Researcher: The target is a bacterial dinitrogenase iron-molybdenum cofactor biosynthesis domain-containing protein.

Target sequence: MNPLIAVTSQNRKTVTSHAGLCRKFWLYPIENGMPGERRLVELAKDESFRATPGGLPAALTGITAFISQGMGQGMLMRLQRMGVQGWITAEADPDAAVQAFLRGEASAQPEEHGPEQDHDHEDEDED

Starting minibinder: SYEEAIRLSNVVDADFKAFKKSPISEPKIAGPYRSMQLLLNMLIAQGPPKTKEEKREFAATMKQIYALLKQVKAGKKAAKKKYAANQ

Folding the sequences together gives this model.
Amino acid sequence: MNPLIAVTSQNRKTVTSHAGLCRKFWLYPIENGMPGERRLVELAKDESFRATPGGLPAALTGITAFISQGMGQGMLMRLQRMGVQGWITAEADPDAAVQAFLRGEASAQPEEHGPEQDHDHEDEDED
Amino acid sequence: SYEEAIRLSNVVDADFKAFKKSPISEPKIAGPYRSMQLLLNMLIAQGPPKTKEEKREFAATMKQIYALLKQVKAGKKAAKKKYAANQ
Repeated sequence: MNPLIAVTSQNRKTVTSHAGLCRKFWLYPIENGMPGERRLVELAKDESFRATPGGLPAALTGITAFISQGMGQGMLMRLQRMGVQGWITAEADPDAAVQAFLRGEASAQPEEHGPEQDHDHEDEDED
Repeated sequence: SYEEAIRLSNVVDADFKAFKKSPISEPKIAGPYRSMQLLLNMLIAQGPPKTKEEKREFAATMKQIYALLKQVKAGKKAAKKKYAANQ
């Protein structure tokens, strides 16, 4: 089985700054340690991280890593429980983000109390 | 075995950390290291395989991880030889 990396990309061109609001992702299969041909996936209309507690949206089935420019600690913990490595990139280009991840560059820090939309909370302004 | 995956994960993590600081650090070797990390993390999170099918899939994934380890070892050997020749 090949690792599969998801990169948040709502506009299909750059990495999304906030994982919880994103519904479009580039999926990169990793073949013999190298990225293969990426494909775009989109969450179904009623699909969301909130709608799949303890799991992944169906569009992201089989991912082994999840990359965004920003995500909360709740998202990272959720991913970790599922064996998915969350990683926060400084790169704006999805291809570059995958390359930086594969080189082993350090993740940026998660948002501790960022927008609640990318945590397992139901309210965006809970603070 | 599941214990083997845990032990190998620790070895791979430590080896990759040292590799990243070495003069032979390069993407074509780093990628296979990261692939091993991802696959091992997945196996560990799934817990010990219980059913016949789970055990088969676990074994197949471990075989893939060992193939990547062989690839890393070969890549490091070649990179060390190249580095020494350029000194």

Modeller: All the structures and effects here are computed predictions of the binding interface, not measurements.

Researcher: What does M42->K do in the binder's second helix?

Modeller: It is predicted to be tolerated without a gain, so the starting design remains the running best. M42 rests against the target's M1. Lysine instead lies against target G83 and hydrogen-bonds to the backbone of I63 and M82, apparently an even trade.

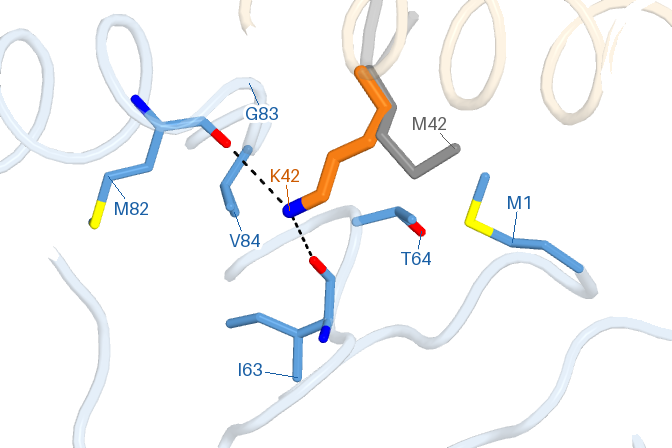
M42->K near target M1, I63, T64 and M82 to V84, with the old side chain gray, the new one orange and target residues blue. These views use one predicted model apiece and draw its polar contacts as dashes; the description keeps to bonds found in a majority of the models.

Researcher: And P32->I, in the same helix?

Modeller: It is predicted to weaken binding greatly. Proline sits against the target's loop residue G33, whereas the isoleucine variant has no reliable placement. The compact ring may fit where a branched side chain cannot.

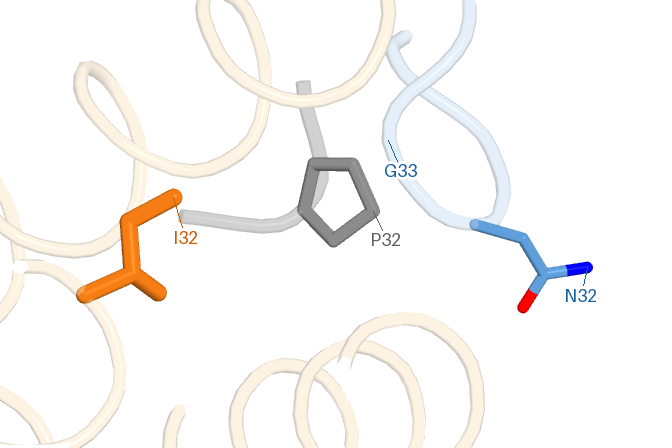
P32->I superimposed on the earlier pose, beside target N32 and G33.

Researcher: What about K81->A in the third helix?

Modeller: Predicted binding is essentially unchanged, and the mutation is not kept. Neither side chain makes lasting contact with the target, which probably explains the indifference.

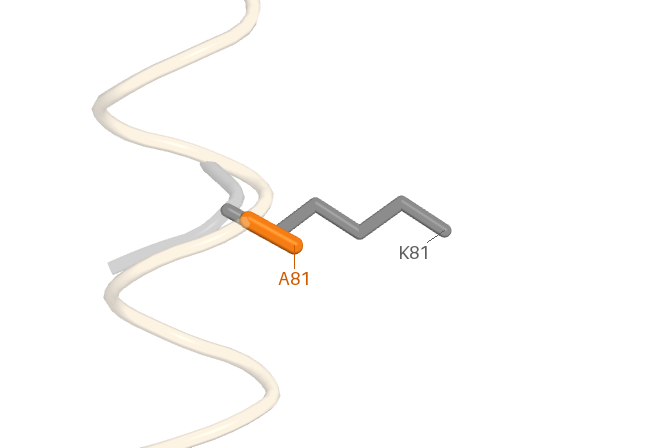
K81->A, with no target residue close enough to draw.

Researcher: How does S35->I fare, back in the second helix?

Modeller: The modelled interface deteriorates. Serine only grazes target P3, I30 and G33, while isoleucine presses on G33 and the binder shifts. Binder R34 gains a hydrogen bond to the target's E105 backbone, but binder K20 and P32 lose their contacts with target G104 and G33, respectively. The added bulk may push the binder out of register.

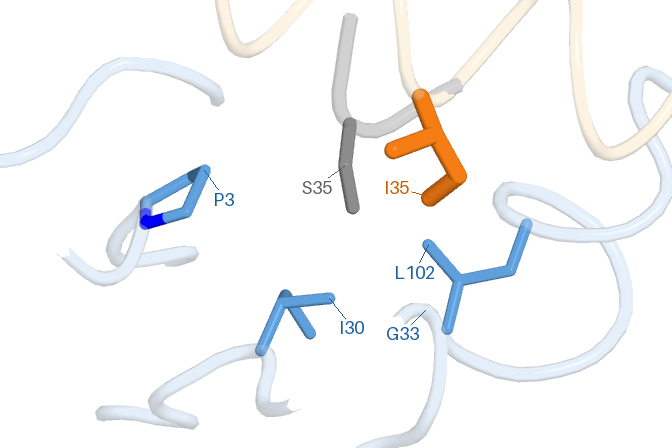
S35->I beside target P3, I30, G33 and L102.

Researcher: What happens with K28->I/N41->H?

Modeller: The pair is predicted to weaken binding. Both positions lie on the second helix, at the fringe of the interface. Position 28 loses a faint contact with target M34, and histidine brushes only target Q85, where asparagine also reaches G83. These small changes do not clearly explain the loss.

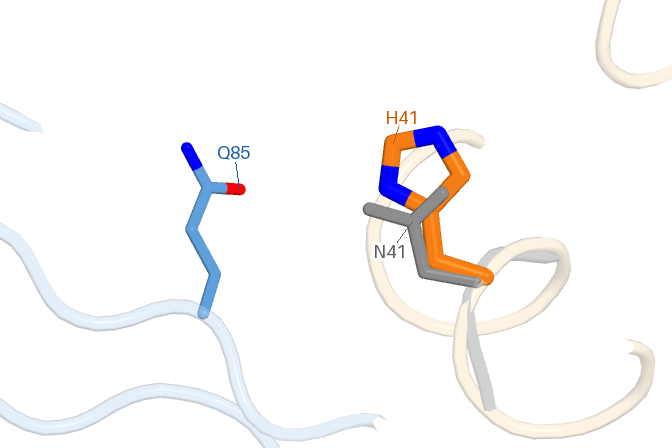
N41->H beside target Q85.

Researcher: And L39->V?

Modeller: It is predicted to destabilize the complex severely. From the second helix, leucine covers the target's M1 and P3. Valine reaches only P3, the binder shifts, and its Q64 stops packing against target M1. Both side chains are hydrophobic, so leucine's length and shape seem to matter.

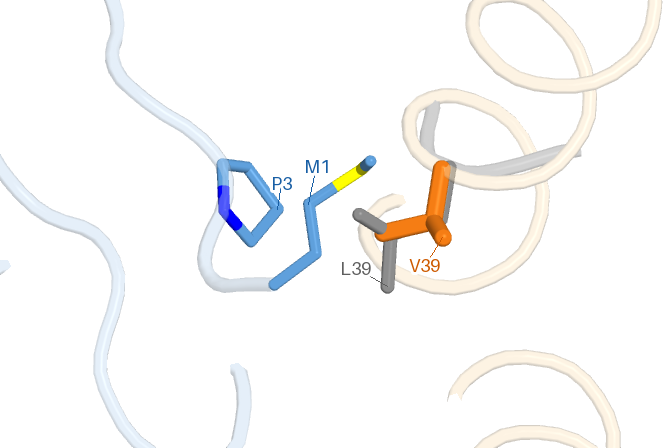
L39->V beside target M1 and P3.

Researcher: What does K28->A/L38->T do?

Modeller: It is predicted to be very damaging, leaving no convincing bound arrangement. Binder K28 is peripheral, but L38, on the second helix, nestles among target P3, T64, A65, Q85 and F101. A smaller, polar threonine probably suits this largely nonpolar patch poorly, though the mutations are not separated.

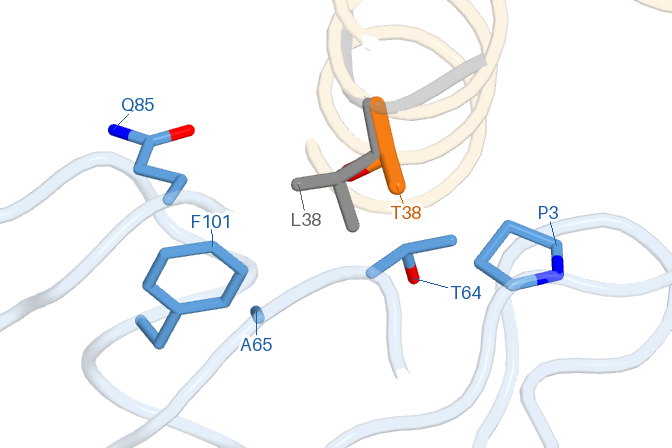
L38->T superimposed on the earlier pose, among target P3, T64, A65, Q85 and F101.

Researcher: How about Q64->K in the third helix?

Modeller: Predicted binding weakens sharply. Glutamine lies against the target's M1 and hydrogen-bonds to its backbone, while the lysine variant cannot be placed with confidence. An amide can both donate and accept hydrogen bonds, so a charged group that only donates may be a poor substitute.

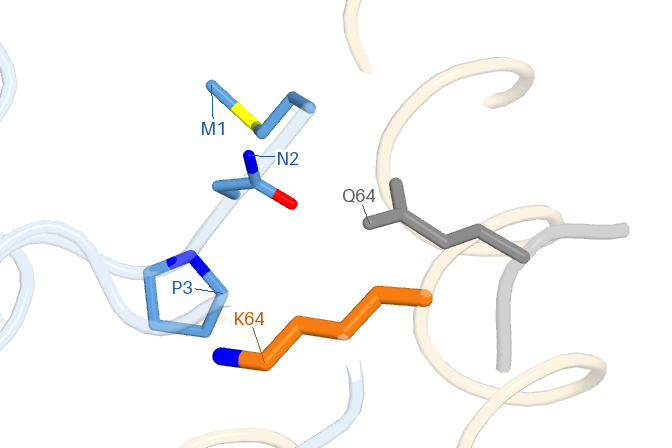
Q64->K superimposed on the earlier pose, beside target M1, N2 and P3.

Researcher: And P27->N/S35->P, both in the second helix?

Modeller: The modelled interface deteriorates greatly. The new proline meets target I30 and G33, but position 27 loses its packing against target R103, and binder Q71 loses its hydrogen bond to the target's N32 backbone. Removing one proline and adding another may distort the helix, and either could be responsible.

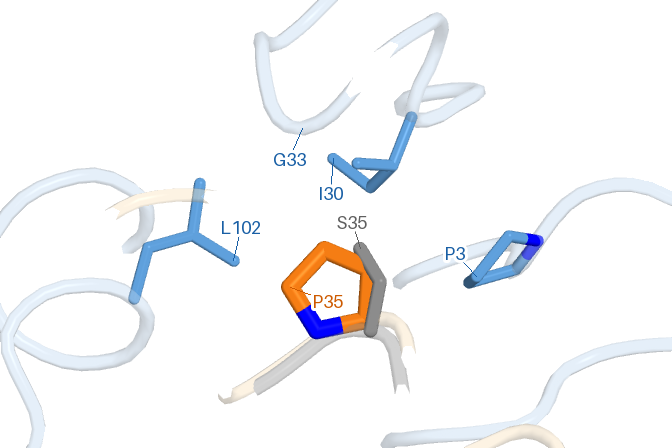
S35->P beside target P3, I30, G33 and L102.

Researcher: What comes of K20->L/M42->K?

Modeller: It is predicted to strengthen binding, and becomes the running best with both mutations carried forward. In the first helix, leucine stays against target G104 but gives up lysine's hydrogen bond to that backbone. Position 42 trades packing on target M1 for a hydrogen bond to the I63 backbone. Since M42->K alone is neutral, the gain seems to need K20->L, by itself or in combination. Leucine may cover G104 without the cost of partly burying a charge.

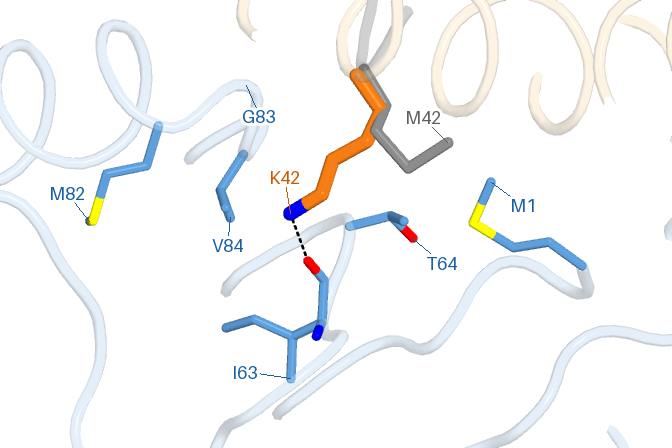
M42->K near target M1, I63, T64 and M82 to V84.

Researcher: From there, what does L38->Y/A45->P do?

Modeller: It is predicted to destabilize the complex greatly. The binder adopts a different pose, with tyrosine away from leucine's patch, touching target T14, A92 and D93 and hydrogen-bonding to D93. Position 45 loses its light contact with target Q80 to G83. Tyrosine may be too large for the original site, and proline may disrupt the second helix.

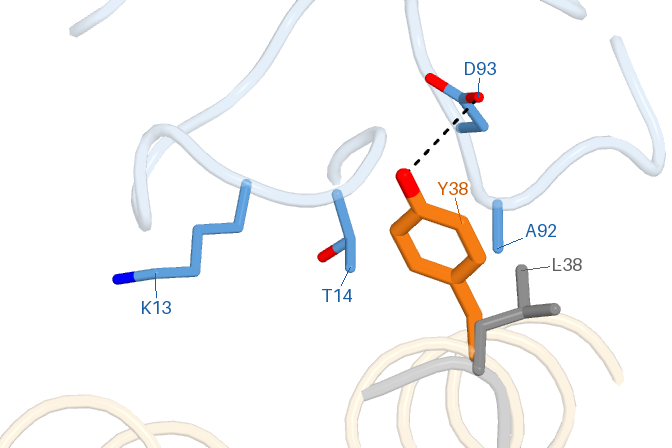
L38->Y with the old binder superimposed on the new pose, near target K13, T14, A92 and D93.

Researcher: And R34->Y/L39->V?

Modeller: Binding is predicted to be far weaker, with no dependable pose. In the running best, R34 on the second helix lies against target F101 and L102 and hydrogen-bonds to the backbone of F101 and E105. Tyrosine is unlikely to reproduce that. However, L39->V is already very damaging in the starting design, so tyrosine's share is unclear.

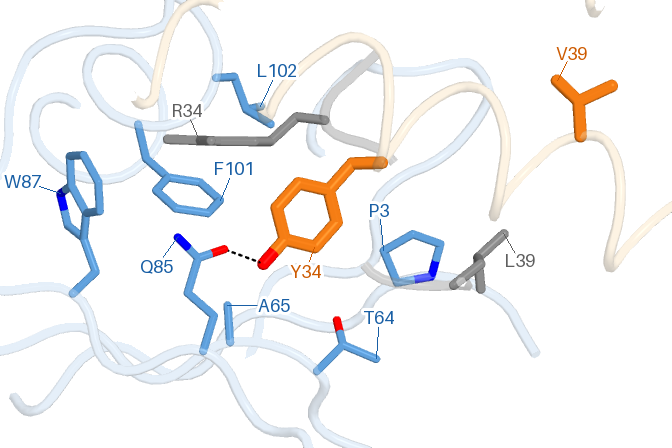
R34->Y/L39->V near target P3, T64, A65, Q85, W87, F101 and L102.

Researcher: What about L38->F/Q71->R?

Modeller: This is predicted to be highly damaging, and no trustworthy complex emerges. Phenylalanine is hydrophobic but may crowd leucine's site by target P3 and F101. In the third helix, arginine may fail to replace glutamine's hydrogen bond to the target's N32 backbone. The effects cannot be told apart.

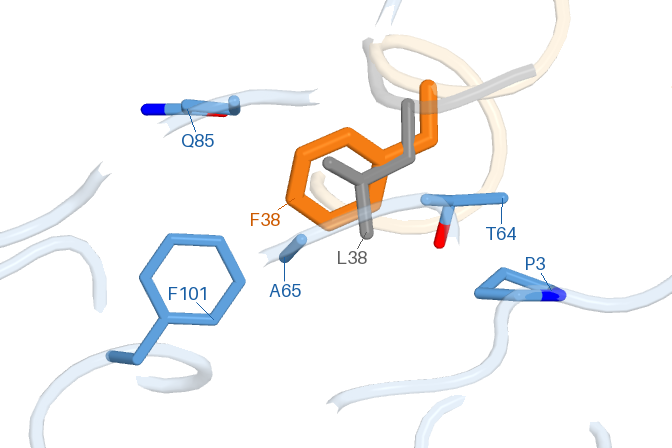
L38->F among target P3, T64, A65, Q85 and F101.

Researcher: How does R34->I fare alone?

Modeller: It is predicted to weaken binding drastically, leaving the binder's placement uncertain. Isoleucine has neither arginine's reach nor its side-chain donors for the backbone of target F101 and E105. This suggests that hydrophobic contact alone is not enough here.

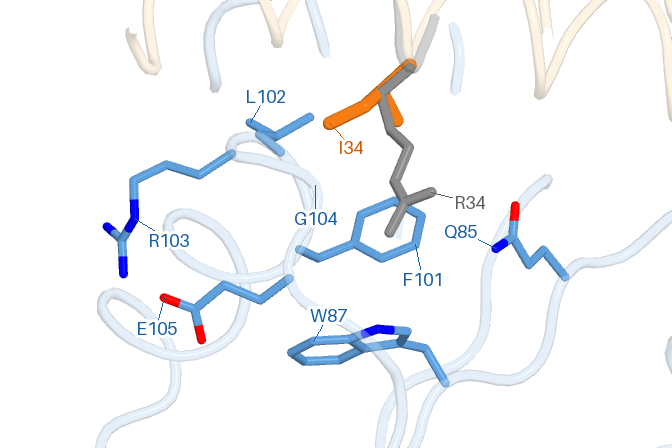
R34->I superimposed on the earlier pose, near target Q85, W87 and F101 to E105.

Researcher: And P32->F/S35->G?

Modeller: The pair is predicted to destabilize the complex. Phenylalanine keeps proline's contact with target G33 and adds N32, while glycine retains only a glancing contact with target P3. Losing a rigid proline and gaining a flexible glycine may loosen the helix enough to outweigh the extra packing.

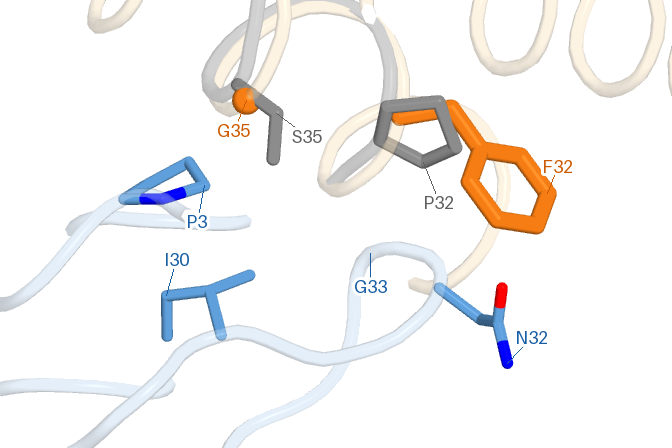
P32->F/S35->G beside target P3, I30, N32 and G33.

Researcher: What happens with L38->A/Q64->A?

Modeller: It is predicted to be severely damaging, with no credible bound pose. Alanine is probably too short to fill leucine's place among target P3, T64, A65, Q85 and F101, and its methyl group cannot make glutamine's hydrogen bond to the target's M1 backbone. Either loss, or both, could account for the result.

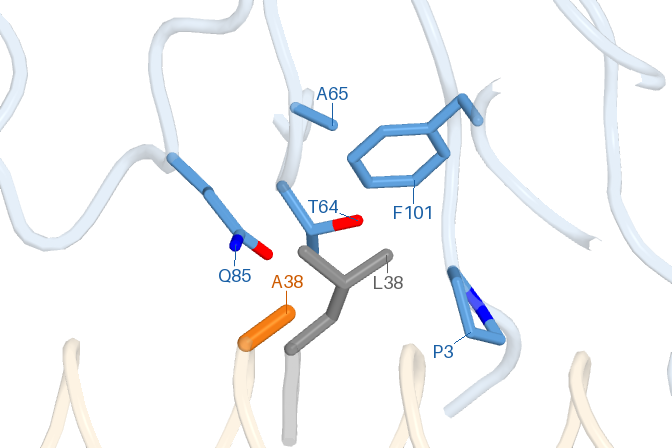
L38->A among target P3, T64, A65, Q85 and F101.

Researcher: What does S25->Y do in the loop between the binder's first and second helices?

Modeller: The modelled interface improves, making this the running best. Serine has no persistent contact, whereas tyrosine hydrogen-bonds to the backbone of target R103, and binder R34 gains packing against target G104. The longer side chain probably carries a hydroxyl across a gap that serine cannot span.

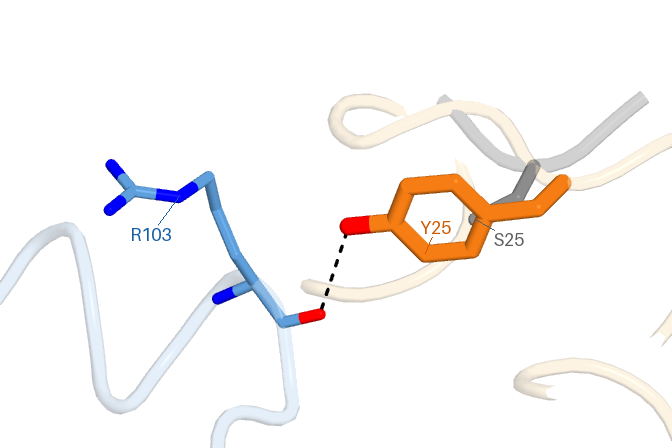
S25->Y beside target R103.

Researcher: Which design is best overall?

Modeller: The one carrying K20->L/S25->Y/M42->K. It is predicted to bind far more strongly than the starting design, and its interface is modelled with confidence.

Final minibinder: SYEEAIRLSNVVDADFKAFLKSPIYEPKIAGPYRSMQLLLNKLIAQGPPKTKEEKREFAATMKQIYALLKQVKAGKKAAKKKYAANQ

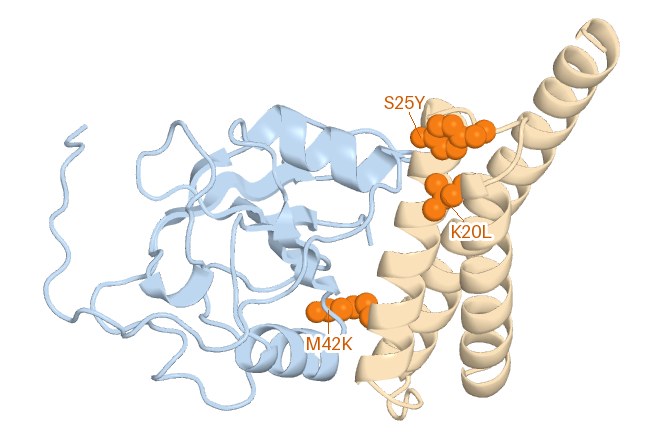
The whole final complex, with the target pale blue, the binder pale orange and the side chains of K20->L/S25->Y/M42->K as orange spheres.

Researcher: So what does this target want from a binder?

Modeller: The predictions favor an interface built around the binder's second helix. Arginine at 34 reaches the backbone of target F101 and E105, leucine at 38 fills the patch by target P3 and F101, and leucine at 39 covers target M1 and P3. A compact proline at 32 suits target G33, and from the third helix, glutamine at 64 hydrogen-bonds to target M1 and, in the final design, N2.

The predicted gains lie around that core: tyrosine at 25 reaching the target's R103 backbone, and leucine at 20 against target G104, paired with lysine at 42. Most of the hydrogen bonds go to the target's backbone, so reach and geometry seem to count for much.

The predictions argue against isoleucine at 32 or 34, a shorter side chain at 39, lysine at 64 and replacing the small serine at 35. Every variant with a smaller or aromatic residue at 38 also fares far worse, though always alongside a second mutation, so leucine remains the favored choice there.